The target was a YdhG-like domain-containing protein from Actinomycetes.

Target sequence: MRKQPVPVEVENYFDDLLPAARAVLYPVIDAVRDAMPPGYELGMHFGMPGWVIPLTRYPKTYNGQPLAYVSLAAQKNYHSLYLMGLYSNPARDAAFRAEWAATGRALNMGKSCLRFRSLADVDLDIIARTVAGTSVHDYLGEYERIKHPS

Starting minibinder sequence: GDDLVDEFVKLLKKVIRENENSEEIYKFLEKLEKNFKEFDDEELEKLAKKIVKDEKDVKEFLELLKQIKNYDDDDAKAMFMAIQLYLEFIPER

Nothing was measured: every structure and outcome described here is a computed prediction.

Mutant 1 carried Y86M in binder helix 5, where Tyr86 lay against target Met84 and Tyr87. Under Y86M, predicted affinity did not move, and the starting design remained the running best. Methionine kept the Tyr87 contact but not that with Met84, suggesting that an aromatic ring was dispensable here.

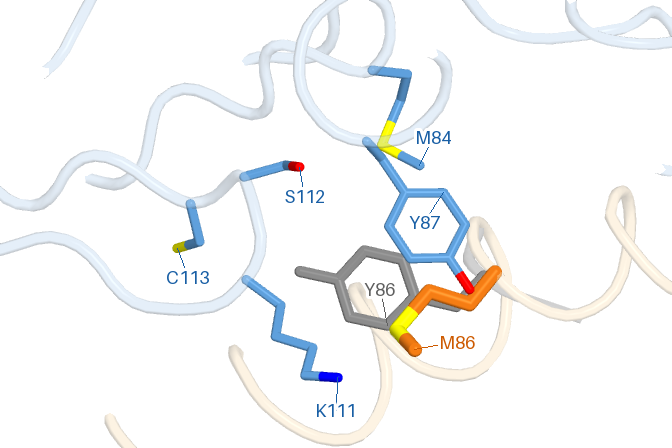
Y86M, with the old side chain gray, the new one orange, and target residues including Met84, Tyr87 and Lys111 blue. The close-ups each come from a single predicted structure, whose polar contacts are dashed; the text goes by what most predictions agree on, which may be fewer bonds.

Mutant 2, Y26V, replaced a helix 2 tyrosine that touched target Phe46 and hydrogen-bonded to target Asn63. Compared with the running best, it showed no change in predicted affinity and was set aside. Valine still reached Asn63, so the lost hydrogen bond and Phe46 contact probably contributed little.

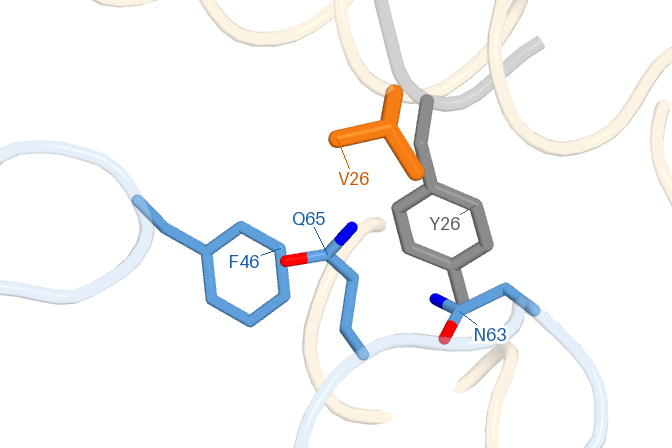
Y26V beside target Phe46, Asn63 and Gln65.

Mutant 3 combined D6Y, D74T and Q84E. Binder Asp6 had formed a salt bridge with target Lys111, Asp74 had hydrogen-bonded to the target's Gln75–Asn77 loop, and Gln84 had rested on target Phe46. Our model suggested that the combination hindered recognition, and it was dropped. Tyr6 and Glu84 kept their packing partners, but the salt bridge vanished and Thr74 only grazed the loop. Either loss could have mattered.

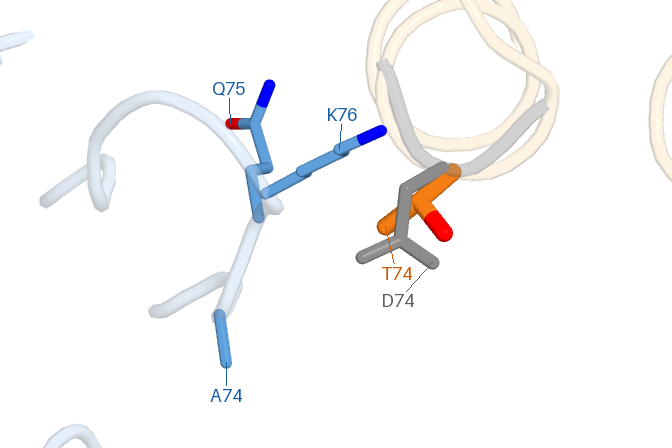
D74T near target Ala74, Gln75 and Lys76, with the old binder overlaid on the new pose.

Mutant 4, D2Q, neutralized a helix 1 aspartate that paired with target Arg115. It was predicted to bind on par with the running best and was not kept. Glutamine instead lay against target Lys111 and hydrogen-bonded to its backbone, perhaps offsetting the lost salt bridge.

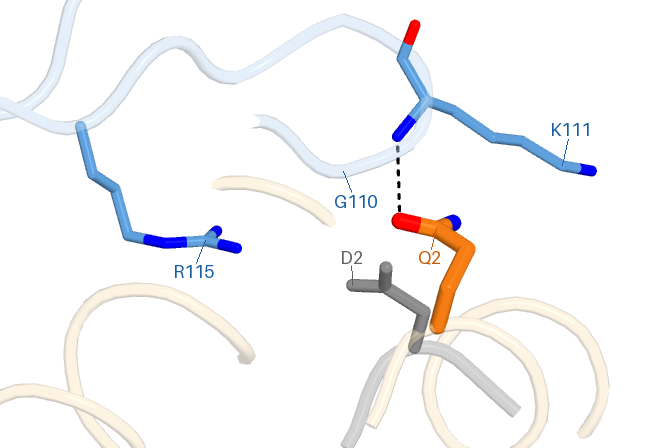
D2Q with target Gly110, Lys111 and Arg115.

Mutant 5 carried D74W alone, replacing the helix 5 aspartate that hydrogen-bonded to the backbone of target Lys76 and Asn77. Under D74W, predicted affinity moved downward, and the mutation was discarded. Tryptophan found no stable contact. A small carboxylate is well suited to accepting hydrogen bonds from backbone amides, a role the bulky indole presumably could not fill.

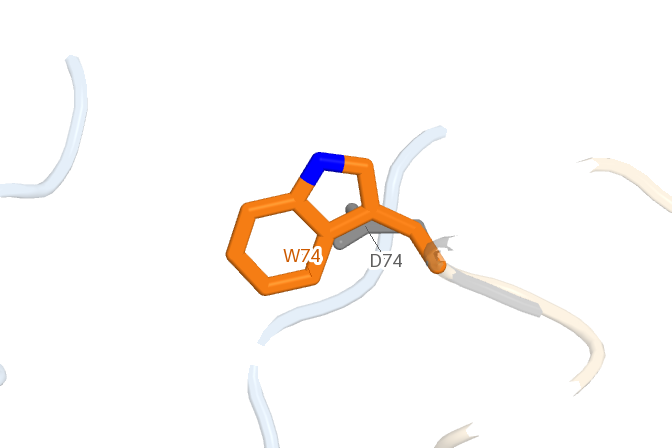
D74W, with the old binder overlaid on the new pose and no target residue near enough to draw.

Mutant 6, D75L, altered the next binder aspartate, which hydrogen-bonded to target Tyr78. Relative to the running best, computed affinity showed no change, and Asp75 stayed. Leucine made no lasting contact, so this hydrogen bond seemed less important than those of binder Asp74.

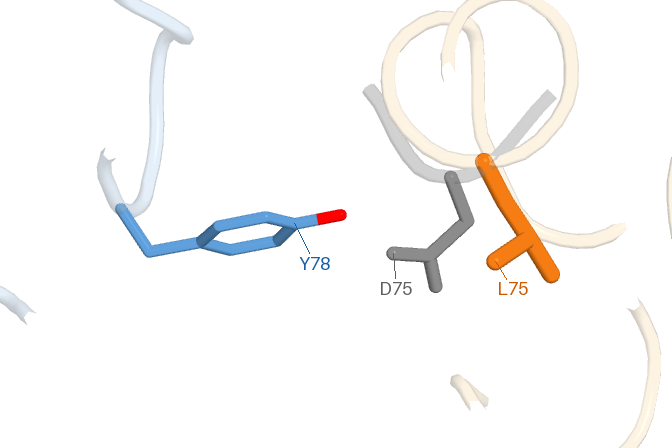
D75L beside target Tyr78.

Mutant 7, Y86I, again replaced the tyrosine lying on target Met84 and Tyr87. Our model suggested that recognition was unaffected, and the mutation was not retained. Isoleucine touched target Tyr87 and Lys111. As with methionine, a different hydrophobic side chain appeared sufficient.

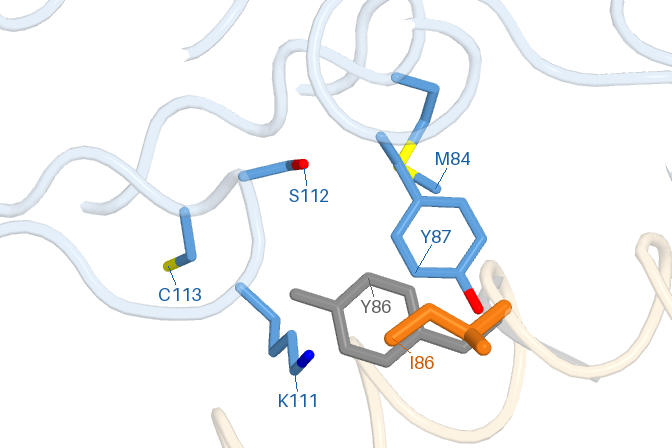
Y86I among target Met84, Tyr87 and Lys111.

Mutant 8, E33D, shortened a helix 2 glutamate that skimmed target Phe46 and Gly47. The prediction put it level with the running best, which stood. Aspartate only brushed Phe46, and a conservative swap at so marginal a contact probably had little to alter.

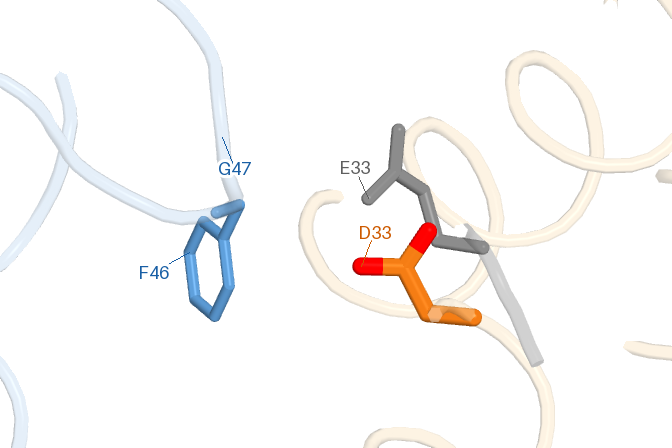
E33D near target Phe46 and Gly47.

Mutant 9 carried E92F in the binder's tail, where Glu92 touched target Lys147 and His148, holding the lysine through a salt bridge and a backbone-to-backbone hydrogen bond. Under E92F, modelled affinity held steady, and the mutation was left behind. Phenylalanine preserved the packing and backbone bond and also reached target Tyr62, possibly compensating for the missing charge.

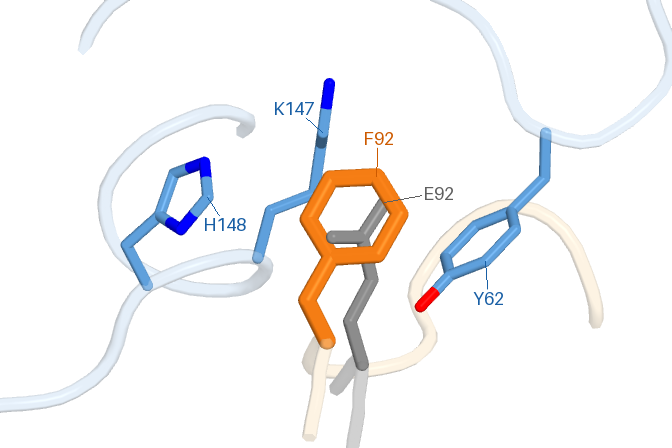
E92F with target Tyr62, Lys147 and His148.

Mutant 10, R17F, replaced a helix 1 arginine in glancing contact with target Tyr62. Against the running best, it showed no change in expected affinity and was not adopted. The ring had no consistent partner, suggesting that this position lay outside the working interface.

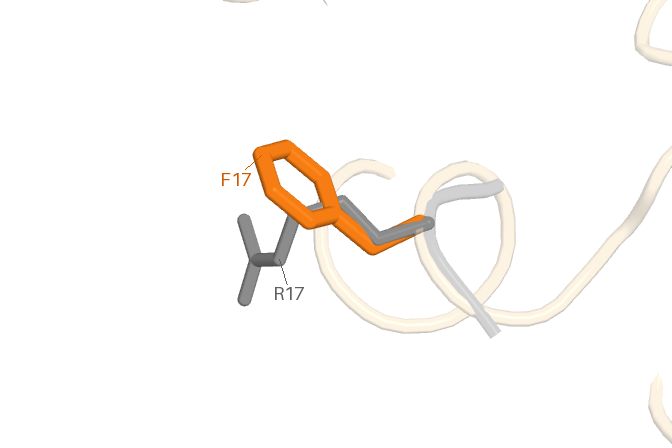
R17F, with the old binder superposed on the new pose and no target residue within drawing range.

Mutant 11 combined D75S, E88A and P91L. Binder Asp75 had bonded to target Tyr78, and Pro91 had touched target Pro149. Binder Glu88 had hydrogen-bonded to the target backbone at Tyr62 and Asn63 and to the Asn63 and Tyr143 side chains. The mutant was predicted to be a poorer binder and was dropped. Ser75 had no stable partner, while Ala88 and Leu91 lay on target Tyr62 and hydrogen-bonded only through their backbones. Stripping the polar side chain from position 88 was a plausible cause, though it was not tested alone.

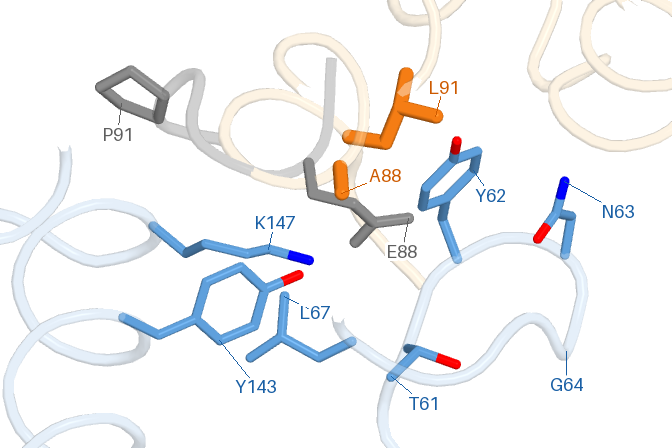
E88A and P91L near target Tyr62, Asn63, Tyr143 and Lys147.

Mutant 12, L87A, trimmed a helix 5 leucine that scarcely reached target Tyr62. Under L87A, predicted affinity moved upward, and this became the running best. Alanine itself only grazed target Lys147, but the backbones of binder Glu88 and Ile90 gained hydrogen bonds to that lysine. The smaller side chain may have let the helix end settle more favorably.

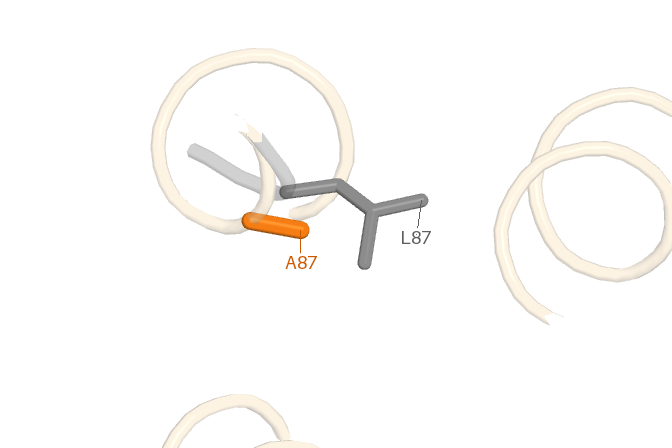
L87A, with no target residue close enough to show.

Mutant 13 added Q84Y, at the helix 5 glutamine resting on target Phe46. Compared with the running best, it showed a gain in predicted affinity and was carried forward with L87A. Tyrosine also lay on Phe46, while binder Ile16 and Ser22 picked up contacts with target Tyr62. An aromatic ring probably offered the phenylalanine a better packing surface than the flexible, polar glutamine or glutamate.

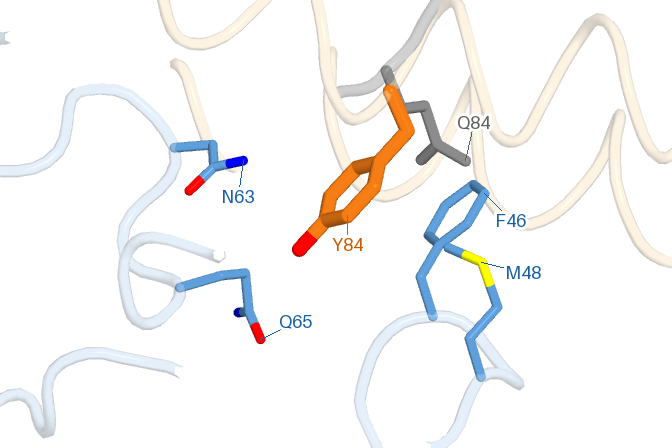
Q84Y with target Phe46, Met48, Asn63 and Gln65.

Mutant 14 combined D75E, E88Q and E92P. Binder Asp75 had bonded to target Tyr78, Glu88 to target Tyr62, Asn63, Tyr143 and Lys147, and Glu92 to the backbone of that lysine. Our model suggested that the set enhanced recognition, and all three mutations joined the running best. Glu75 kept the Tyr78 bond and added packing, and Pro92 lay on target Tyr62. Gln88 changed partners, nestling against target Leu67 and Ala68 and hydrogen-bonding to the Ala68 backbone. A neutral amide may suit that less polar spot better than a carboxylate, but no single mutation could be credited.

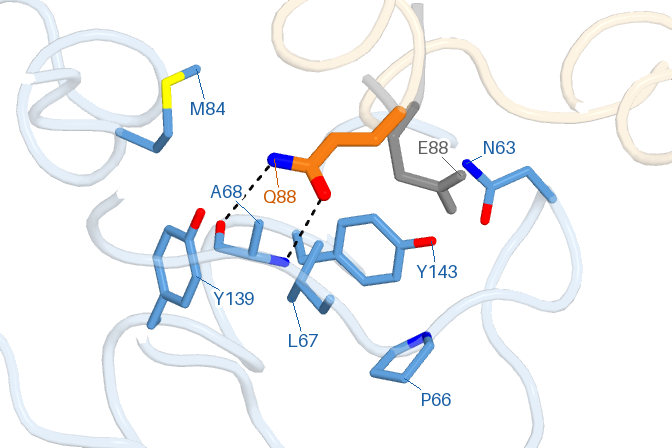
E88Q among target Asn63, Leu67, Ala68 and Tyr143.

Mutant 15 combined E33K, M81Q and F89L. Binder Glu33 had touched target Phe46, and Met81 target Phe46 and Met48. Binder Phe89 had sat among target Met84, Tyr87, Ser88, Tyr139, Tyr143 and Ile146. The prediction was for a poorer binder than the running best, so the set was discarded. Lys33 and Gln81 kept their partners, but Leu89 lost Met84 and Tyr139. Leucine may have underfilled this largely hydrophobic pocket, although the other mutations could have contributed.

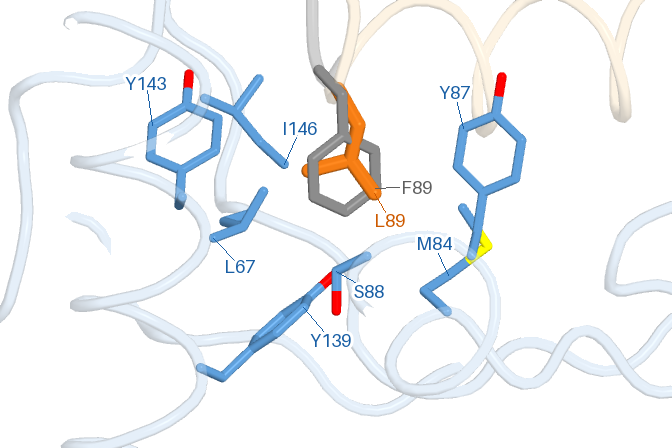
F89L among target Met84, Tyr87, Tyr139, Tyr143 and Ile146.

Mutant 16, I90L, changed a tail isoleucine that lightly brushed target Tyr62. Under I90L, computed affinity moved downward, and Ile90 stayed. Leucine lay more fully against Tyr62, while binder Ser22 and Glu23 lost their contacts with the target's Asn63–Gly64 segment. These shifts did not clearly explain the decline.

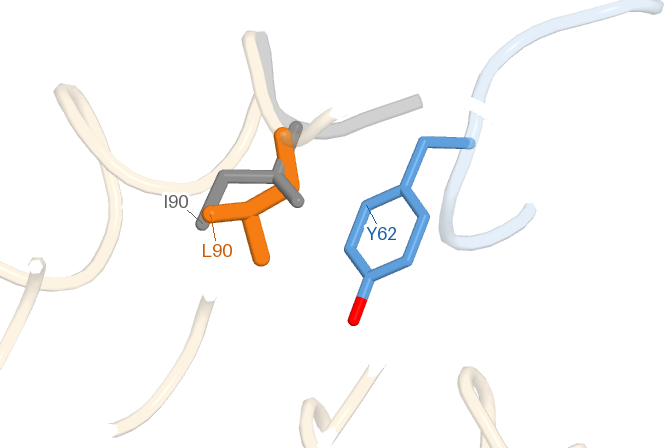
I90L beside target Tyr62.

Mutant 17 carried M81Q alone, at the helix 5 methionine touching target Phe46 and Met48. In comparison to the running best, it showed no change in predicted affinity and was not kept. Glutamine reached both residues, probably because it is similar in length. This pointed toward E33K or F89L as the source of the loss in mutant 15.

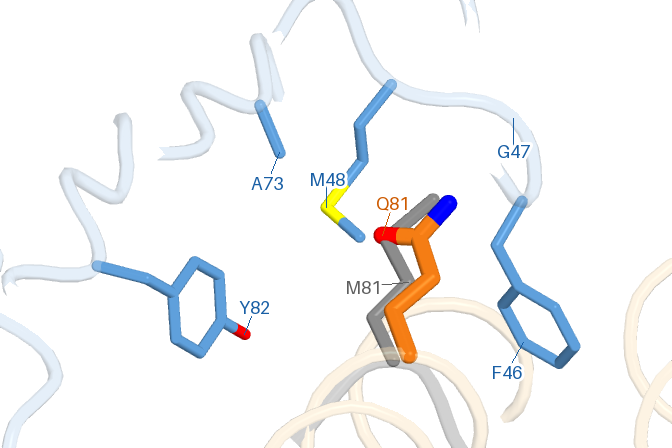
M81Q near target Phe46, Met48 and Tyr82.

Mutant 18 combined S22G, E23P and F89L. Binder Ser22 and Glu23, in helix 2, had touched target Asn63, with Glu23 also reaching target Gly64, and Phe89 had occupied its tyrosine-lined pocket. Our model suggested that these mutations hindered recognition, and they were dropped. Gly22 made only faint contact, Pro23 kept Asn63, and Leu89 again fell short of target Tyr139. That recurrence cast suspicion on F89L, though glycine and proline could also have unsettled helix 2.

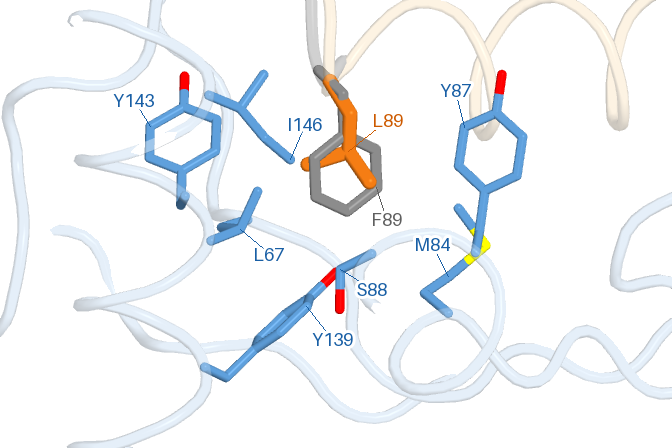
F89L with target Met84, Tyr87, Ser88, Tyr139 and Tyr143.

The overall best was mutant 14, carrying D75E, Q84Y, L87A, E88Q and E92P. It was predicted to bind far better than the starting design, with a confidently modelled interface.

Final sequence: GDDLVDEFVKLLKKVIRENENSEEIYKFLEKLEKNFKEFDDEELEKLAKKIVKDEKDVKEFLELLKQIKNYDDDEAKAMFMAIYLYAQFIPPR

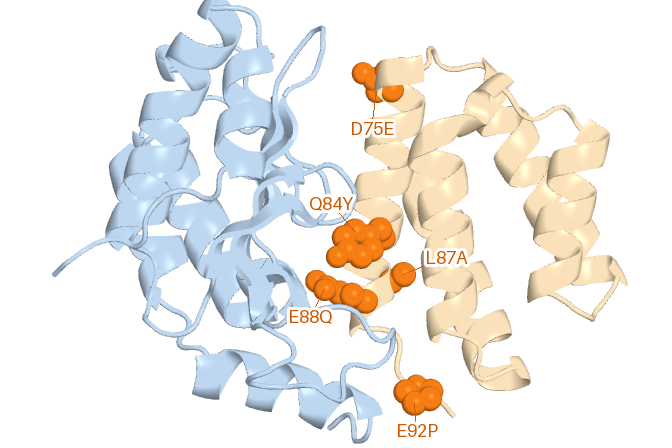
The final complex, with the target pale blue, the binder pale orange, and side chains that differ from the start as orange spheres.

Overall, the predictions favored an interface carried by binder helix 5, with helix 2 helping to cover target Phe46 and the Asn63–Gln65 loop. They favored an aromatic residue at binder position 84 against target Phe46 and Met48, a small residue at 87, and aspartate at 74 to hydrogen-bond to the target backbone around Lys76. Phenylalanine at 89, in the pocket lined by target Tyr87, Tyr139 and Tyr143, also appeared preferable, though the evidence came only from combined mutations. The same caveat applied to glutamine at 88, glutamate at 75 and proline at 92. Binder Leu85 lay on target Met48, Tyr82 and Met84 but was never varied.

Binder position 86 accepted other hydrophobic side chains, 81 accepted glutamine, and the single substitutions at 2, 17, 26 and 33 made little difference. The predictions argued against a bulky residue at 74 and leucine at 90 and, less certainly, against alanine at 88 or leucine at 89.